# Reading a Nanobody Interface on a Helical Target

## The target and its site

The target is a bacterial protein with a basic helix-loop-helix (bHLH) domain; the stretch shown may be one domain of a longer chain. The binder is a nanobody. Structures and outcomes alike are computed: every effect on binding described here comes from a structure prediction model, not a laboratory test, so whether any design really binds is unknown.

Target sequence: MGQVIHFKELHQARRRRSEKASMEQCVGLLEWNLKRSLDHYFSSPPEEKSIRATQIRKLSEILEYALRLL

Starting nanobody: QVQLQESGGGLVQAGGSLRLSCAASGRERNIAFMAWFRQTPGKEREFVAAILGSRGRTLYADSVKGRLTISRGNAKNTVSLQMNVLKPDDTAVYYCAAFGSQNDEPLAYWGQGTQVTVSS

Folding the sequences together gives this model.
Amino acid sequence: MGQVIHFKELHQARRRRSEKASMEQCVGLLEWNLKRSLDHYFSSPPEEKSIRATQIRKLSEILEYALRLL
Amino acid sequence: QVQLQESGGGLVQAGGSLRLSCAASGRERNIAFMAWFRQTPGKEREFVAAILGSRGRTLYADSVKGRLTISRGNAKNTVSLQMNVLKPDDTAVYYCAAFGSQNDEPLAYWGQGTQVTVSS
């Protein structure tokens, strides 16, 4: 009885840690891409700046959403 | 439609510290995040640090990580840049930026910049 309860709690805790680790990886990729976009914006050719601006806006929006889920 | 005012620049010896501040006014609710960039003569503006979202997540350029800290100031839409262990390579004009969330506005609003000079 008590072992079954602790076993289930250990599995749930392990699952929660795995899900958190996956979300942290997603956040890390979003941050890396946003940083890259910010790093390269001023060096981009004029014809690419509009696309770069869209990337910055979308990455920041998605990143804000992802951070609220942590 | 957003005005930015930087302050806190100056001359400091290598290894020293400075704290920059920036306040945004105007249509500030269209601001998605605030950031610091810097520029040396003859080079493009380069990213330094950003502070994102309601939870204050921060991003840093690799060259400043661990030495510079972006944080929110006391007032709404105010950010600070604490600059520690300054190097001559940190000499630049530092610009505050407010990045907008709306497609029909500029990507970012910029301050006029504040000079930081680090002497060896």
């Amino acid at each position: 009885m008590g072992q079954v309860i602790h076993f289930k709690e250990l599995h749930q805790a392990r699952r929660r840690r795995s899900e958190k680790a996956s979300m942290e990886q997603c956040v890390g990729l979003l941050e890396w891409n946003l940083k890259r976009s910010l790093d390269h914006y001023f060096s981009s050719p004029p014809e690419e700046k509009s696309i770069r601006a869209t990337q910055i806006r979308k990455l920041s929006e998605i990143l804000e959403y992802a951070l609220r889920l942590l | 439609q957003v005005q930015l005012q930087e302050s806190g620049g100056g001359l400091v010896q290598a290894g020293g510290s400075l704290r920059l501040s920036c306040a945004a006014s105007g249509r500030e609710r269209n601001i998605a995040f605030m950031a610091w960039f810097r520029q040396t003569p003859g080079k493009e503006r380069e990213f330094v640090a950003a502070i994102l979202g309601s939870r204050g997540r921060t991003l840093y350029a690799d060259s400043v990580k661990g030495r510079l800290t972006i944080s929110r100031g006391n007032a709404k839409n105010t950010v600070s840049l604490q600059m520690n262990v300054l190097k001559p390579d940190d000499t630049a004009v530092y610009y505050c930026a407010a990045f907008g969330s709306q497609n029909d506005e500029p990507l970012a609003y910029w301050g006029q910049g504040t000079q930081v000079t680090v002497s060896s």

The site lies on the target's helices. Greasy side chains (L34, L38, F42, I56, L63, L67) sit among charged ones (E31, K35, R57, E64). In the starting pose, the nanobody's framework covers target F42, CDR2 lies along E31, L34 and E64, and CDR1 and CDR3 meet over L38 and I56. Each step below tests replacements on the best design so far.

## CDR3 over the greasy patch

Problem: Binder L107, in CDR3, packs on target Y41, A53, I56 and R57. Binder S54, in CDR2, gives target E64 a backbone hydrogen bond. What happens with S54->G/L107->P?

Solution: Predicted affinity is essentially unchanged, so the starting design remains the reference. P107 reaches only target A53, while G54 keeps the backbone bond. Binder L52 and R55 gain contacts with E64, which may offset the smaller proline's losses.

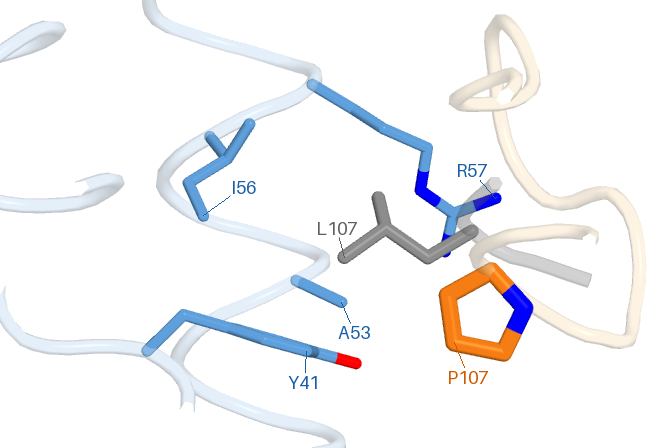
Close-up of L107->P, with the old side chain gray, the new one orange, and target Y41, A53, I56 and R57 blue. Each close-up shows one of several predicted models, with close polar atoms joined by dashes; the description keeps to bonds found in a majority of the models.

Problem: Binder F99, also in CDR3, packs on target L38 and I56; its neighbor S101 lies near target R57 with little contact. How does F99->L/S101->Y fare?

Solution: The variant is predicted to bind far more weakly and is set aside. The model gives no trustworthy placement, so there are no new contacts to read. Leucine is smaller than phenylalanine and not aromatic, which may leave L38 and I56 poorly covered, but the tyrosine could share the blame.

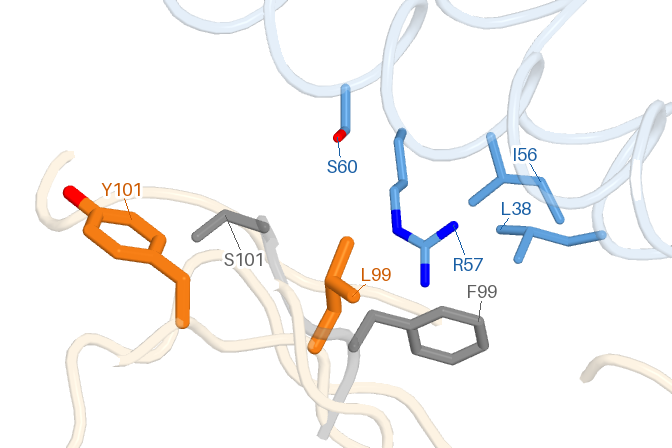
F99->L/S101->Y laid onto the earlier design's pose, with target L38, I56, R57 and S60.

Problem: Now F99->L comes with E105->Y. Binder E105 makes a backbone hydrogen bond to target R57. Does this pairing suit the site?

Solution: It is a much poorer predicted binder, and the starting design is kept. The nanobody settles in a different pose: L99 packs on target L29, N33 and L59, and Y105 on target H40 and R52. Losing the phenylalanine's aromatic bulk may loosen the original arrangement, though the pair doesn't separate the two effects.

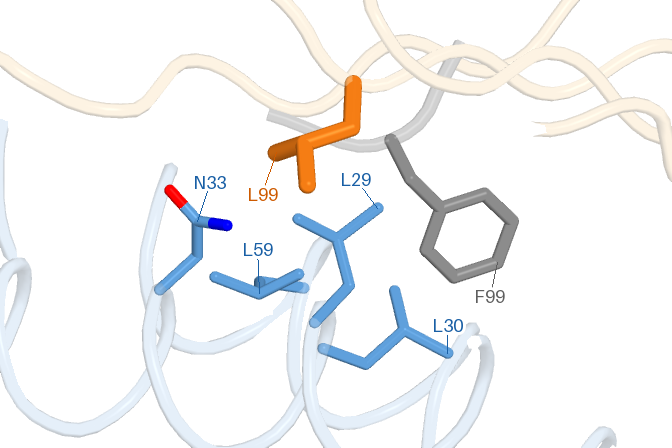
F99->L, with the old binder laid onto the new pose, near target L29, L30, N33 and L59.

## CDR1 and the S60 side

Problem: Binder F33, in CDR1, packs on target L38, I56 and S60. Binder R57, in CDR2, forms a salt bridge with target E31 and packs on target L67. What does F33->W/R57->P do?

Solution: Predicted affinity drops sharply, and the replacements are not kept. No dependable pose emerges. Proline cannot carry the positive charge that pairs with E31, and tryptophan is larger than the ring it replaces; either could hurt.

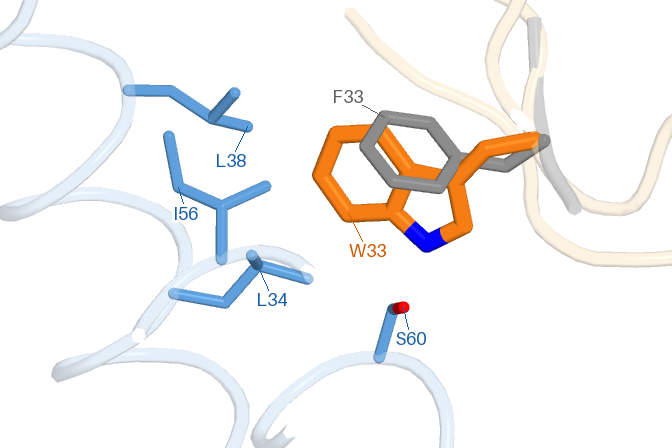
F33->W laid onto the earlier design's pose, with target L34, L38, I56 and S60.

Problem: Binder A32, in CDR1, only grazes target S60, and binder N103, in CDR3, only grazes target R57. What follows from A32->V/N103->D?

Solution: This variant is expected to be a stronger binder, and it becomes the best design so far. V32 now packs on S60, as its larger side chain would allow. D103 still has only slight contact with R57. Elsewhere, binder S101 gains a hydrogen bond and packing with target E61, while binder F37 loses its packing on L38. The two replacements can't be credited separately.

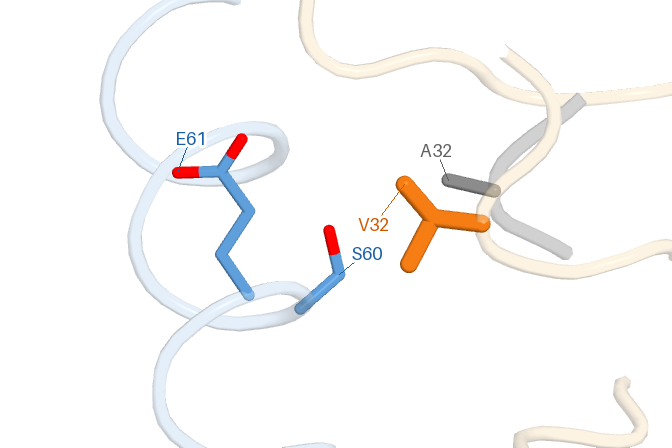
A32->V beside target S60 and E61.

## CDR2 along the E64 edge

Problem: Binder R55, in CDR2, has no steady partner on the target. Binder Q102, in CDR3, makes a backbone hydrogen bond to target R57. Would R55->T/Q102->P help?

Solution: The result is a poorer predicted binder, so V32 and D103 carry on without these changes. Yet T55 gains hydrogen bonds to target E64 and packs on E64 and L67, and P102 keeps its backbone bond while packing on R57 and E61. The losses lie nearby: S101 no longer packs on E61, and E105 drops its bond to R57. The contacts alone don't settle why the balance is unfavorable.

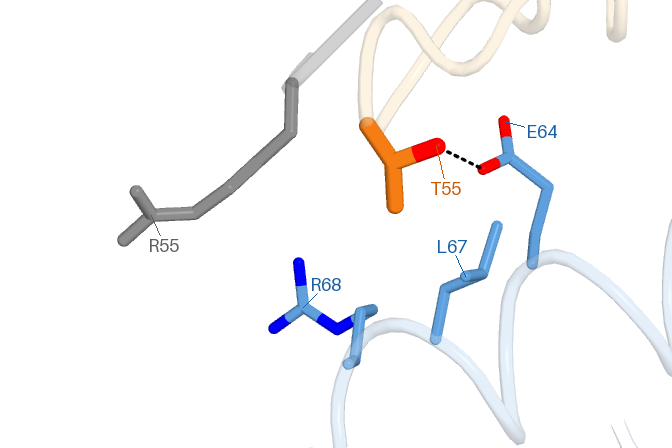
R55->T beside target E64, L67 and R68.

Problem: Two CDR2 leucines change at once in L52->I/L59->Y. Binder L52 packs on target L63, and binder L59 on target E31 and L34. Can other bulky side chains stand in?

Solution: Not in this pairing: the variant is predicted to bind much more weakly and is dropped. I52 shifts to target L34, while Y59 touches E31 and L63 but no longer L34. V32 and S101 also lose their contacts with S60 and E61. A likely reason is that the changed side-chain shapes disturb a close fit.

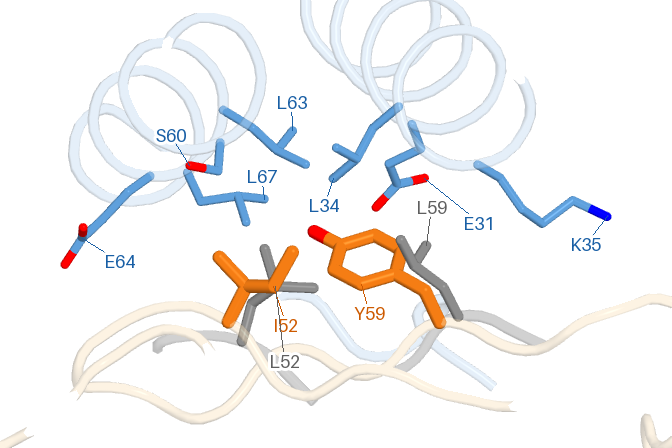
L52->I/L59->Y among target E31, L34, K35, S60, L63, E64 and L67.

Problem: Back in CDR3, binder L107 still packs on target Y41, A53, I56 and R57, and binder G100 only brushes R57. What does G100->Q/L107->M change?

Solution: Predicted affinity decreases, and the best design so far stands. M107 keeps Y41, A53 and I56 but loses R57, while Q100 adds no firm contact. The S101 hydrogen bond to E61 also disappears. Methionine is more flexible than leucine, which may make it a less settled partner, but Q100 may contribute too.

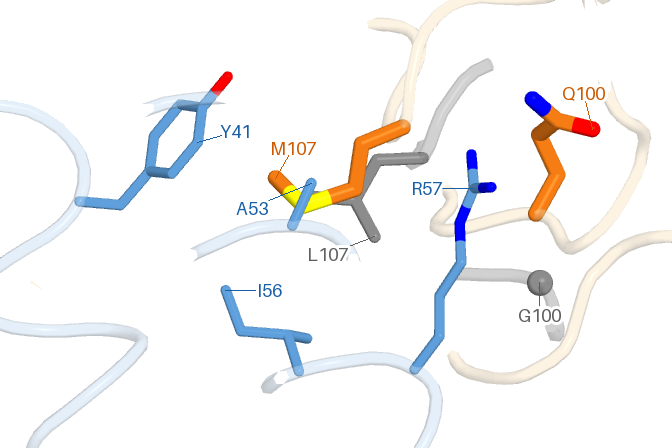
G100->Q/L107->M near target Y41, A53, I56 and R57.

Problem: Binder S54 has only slight contact with target E64, and binder R55 still has no steady partner. What about S54->K/R55->T?

Solution: The pair is predicted to bind more tightly and is carried forward. K54 makes a backbone hydrogen bond to E64 and packs on E64 and R68; T55 hydrogen-bonds to E64 and packs on E64, L67 and R68. Lysine's positive charge suits the acidic E64, a plausible source of the gain, although it also sits near the like-charged R68. How much each replacement adds is unknown.

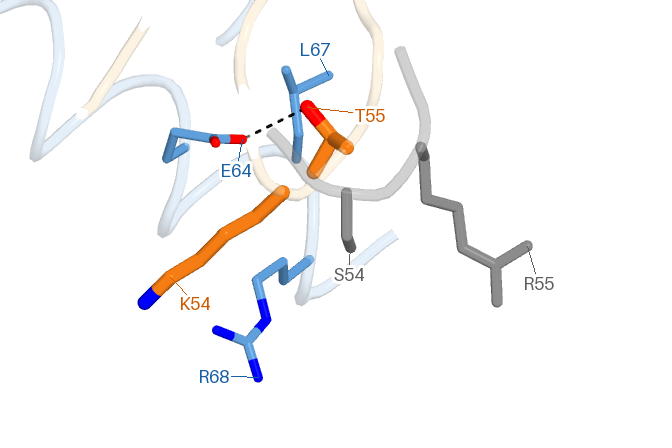
S54->K/R55->T near target E64, L67 and R68.

## CDR2 and CDR3 tested together

Problem: Binder T55 now bonds to target E64 and packs on E64, L67 and R68, while binder Q102 keeps its backbone bond to target R57. What does T55->D/Q102->N do?

Solution: A far weaker binder is expected, and T55 and Q102 stay. The model offers no reliable pose. Aspartate would bring a negative charge close to the negative E64, so repulsion is a reasonable suspect, with the part played by N102 unresolved.

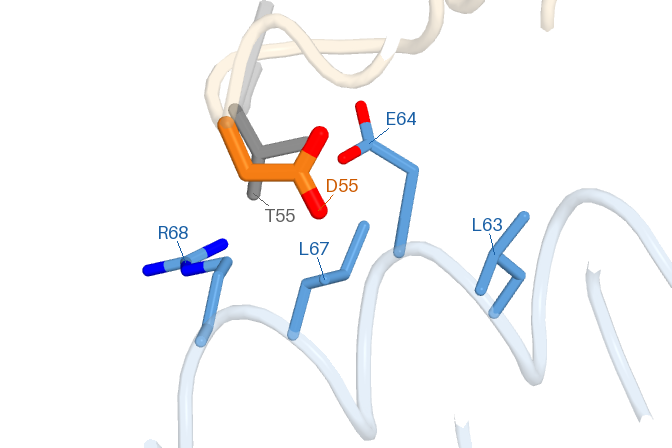
T55->D laid onto the earlier design's pose, near target L63, E64, L67 and R68.

Problem: Binder S101 hydrogen-bonds to and packs on target E61, next to Q102 with its backbone bond to target R57. How does S101->G/Q102->P behave?

Solution: It is a poorer predicted binder, and the best design so far is unchanged. Neither G101 nor P102 holds a steady contact. E105 loses its bond to R57, and L107 loses Y41 and I56. Glycine has no side chain with which to replace serine's contacts to E61, which probably matters here.

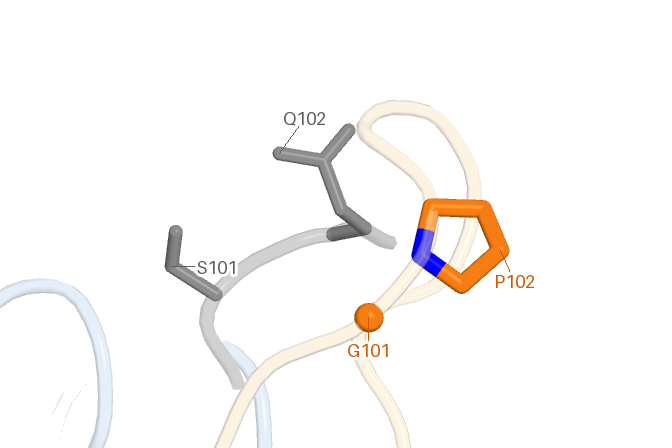
S101->G/Q102->P, with the old binder laid onto the new pose; no target residue is close enough to be drawn.

Problem: S101->G returns, now with L107->P. Binder S101 contacts target E61, and L107 packs on target Y41, A53, I56 and R57. Does the new partner alter the picture?

Solution: Again predicted affinity falls, and the pair is rejected. G101 merely grazes R57 and E61, P107 retains only A53, and E105's bond to R57 is gone. The absent serine side chain again offers a simple explanation, alongside the proline's reduced packing.

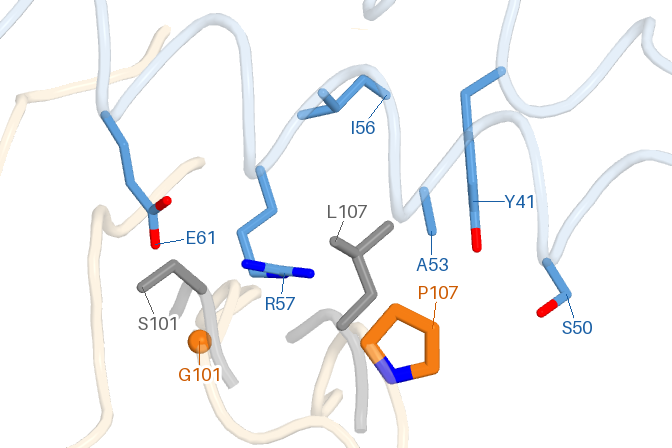
S101->G/L107->P near target Y41, S50, A53, I56, R57 and E61.

Problem: This time both prolines appear together, as Q102->P/L107->P, with S101 left in place. Binder Q102 has its backbone bond to target R57, and L107 its four packing partners. What is the effect?

Solution: The variant is predicted to bind about as well as the best design so far, which is retained. P102 keeps the backbone bond and packs on R57, K58 and E61; P107 touches A53 and R57. S101 and D104 gain backbone bonds to R57, while F99 loses L38 and T55 loses R68. Gains and losses may roughly cancel.

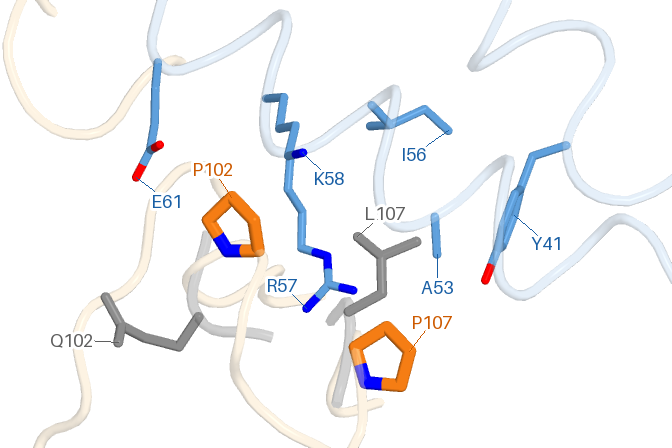
Q102->P/L107->P near target Y41, A53, I56, R57, K58 and E61.

Problem: Binder K54 bonds to and packs on target E64, and also packs on R68. Binder L59 packs on target E31 and L34. What happens with K54->G/L59->N?

Solution: Predicted affinity decreases greatly, and both residues remain as they were. No pose can be trusted. Asparagine is polar where leucine met the greasy L34, and glycine gives up lysine's charge near E64; the result doesn't say which counts more.

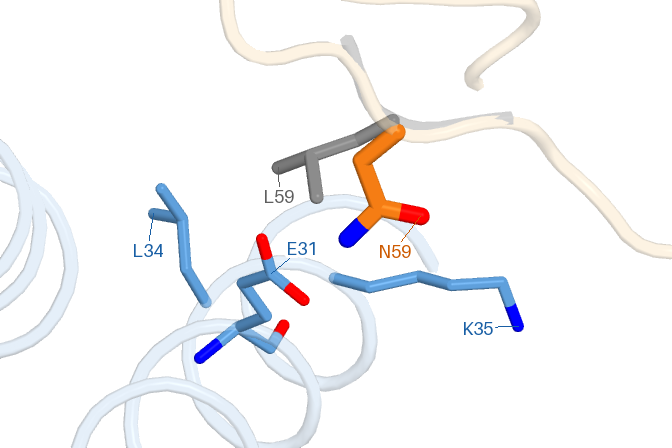
L59->N laid onto the earlier design's pose, with target E31, L34 and K35.

Problem: L59->A keeps the position nonpolar but small, and Q102->Y arrives with it. Binder L59 packs on target E31 and L34; Q102 makes its backbone bond to target R57. Is that enough?

Solution: The pair is expected to be a far weaker binder, so it goes no further. Once more the placement is unreliable. Alanine is too short to fill leucine's space, a probable handicap, though the bulky tyrosine may also interfere.

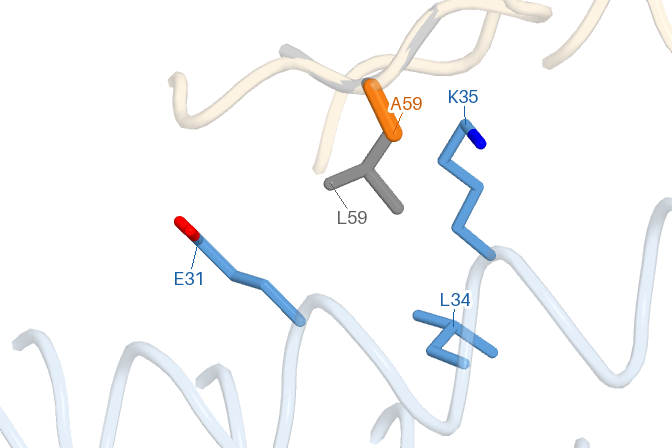
L59->A laid onto the earlier design's pose, with target E31, L34 and K35.

## Aromatic and aliphatic packing

Problem: F33->Y keeps the aromatic ring in CDR1 and adds a hydroxyl; G100->A accompanies it. Binder F33 packs on target L38, I56 and S60, and G100 grazes target R57. How is the design affected?

Solution: It is a much poorer predicted binder, and F33 and G100 are kept. Y33 touches the same three residues, but F99 loses L38 and I56, and T55 loses R68. The added polar group may sit badly against this mostly greasy patch; A100, which has no steady contact, can't be excluded as a cause.

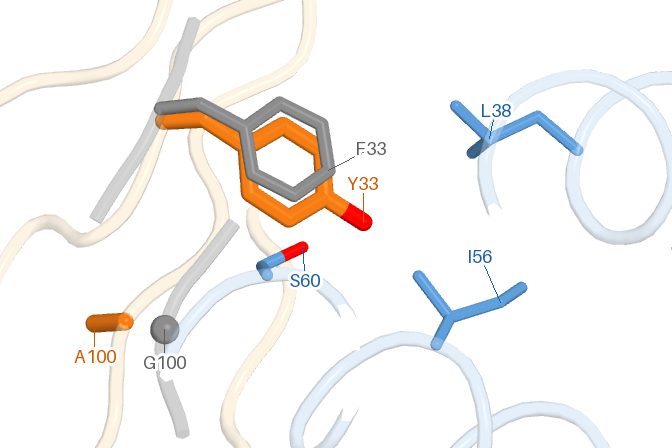
F33->Y/G100->A near target L38, I56 and S60.

Problem: In CDR2, binder L52 packs on target L63 and E64, and binder R57 packs on target E31 and L67 and forms a salt bridge with E31. What does L52->Y/R57->Y do?

Solution: The variant is predicted to bind far more weakly, and the best design so far holds. The modelled pose is not dependable. Tyrosine lacks arginine's positive charge, so the pairing with E31 cannot persist; Y52's larger ring may add a problem of its own.

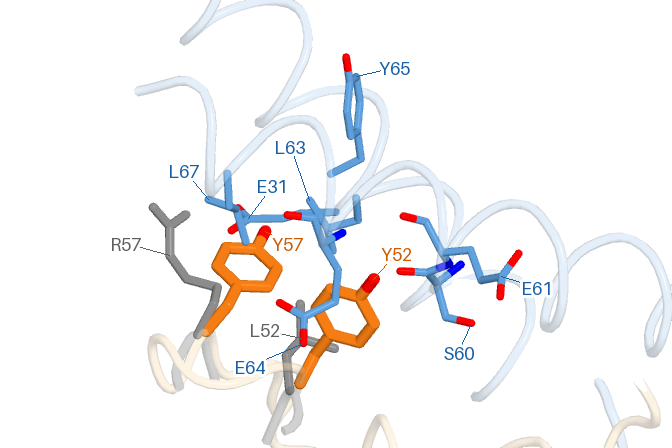
L52->Y/R57->Y laid onto the earlier design's pose, near target E31, S60, E61, L63, E64, Y65 and L67.

Problem: F33->Y appears again, with L107->I. Binder F33 packs on target L38, I56 and S60, and L107 on target Y41, A53, I56 and R57. What is the outcome?

Solution: Predicted affinity decreases steeply, and neither replacement is adopted. Y33 loses L38, and I107 has no steady contact at all. E105 also loses its bond to R57. The tyrosine's extra polarity is again a plausible burden, while isoleucine's different branching may not suit leucine's place.

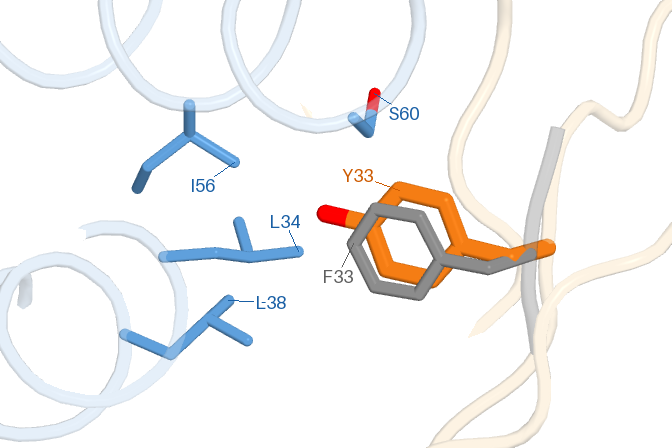
F33->Y near target L34, L38, I56 and S60.

## The whole interface

The overall best design carries A32->V/S54->K/R55->T/N103->D and is a better predicted binder than the starting design.

Final nanobody: QVQLQESGGGLVQAGGSLRLSCAASGRERNIVFMAWFRQTPGKEREFVAAILGKTGRTLYADSVKGRLTISRGNAKNTVSLQMNVLKPDDTAVYYCAAFGSQDDEPLAYWGQGTQVTVSS

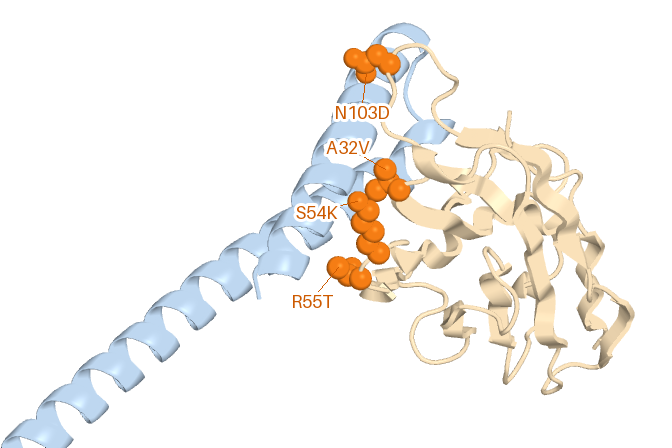
The final complex, with the target pale blue, the binder pale orange, and the side chains that differ from the start, V32, K54, T55 and D103, as orange spheres.

## What this target wants from a binder

The predictions favor phenylalanine at binder positions 33 and 99, over target L38 and I56. Tyrosine or tryptophan at 33, and leucine at 99, appear only in much weaker predicted designs, though always with a second replacement.

In CDR2, they favor leucine at 52 and 59, against target L63 and L34, and arginine at 57, opposite E31. Alternatives there also fare far worse, again only in pairs. Near target E64, lysine at 54 with threonine at 55 is the favored combination; threonine at 55 paired with P102 does not help, and an acidic residue at 55 looks unwise.

In CDR3, serine at 101 seems worth keeping for target E61, since both glycine variants are weaker. Position 107 is subtler: leucine is the safest choice, proline is tolerated in some pairings, and methionine and isoleucine occur only in poorer ones. Proline at 102 likewise depends on its partner, while asparagine and tyrosine there accompany large losses.

The framework contacts with target F42, and the salt bridge from binder D62 to target K35, are never tested by replacement. They are sensible to preserve, but their importance remains open.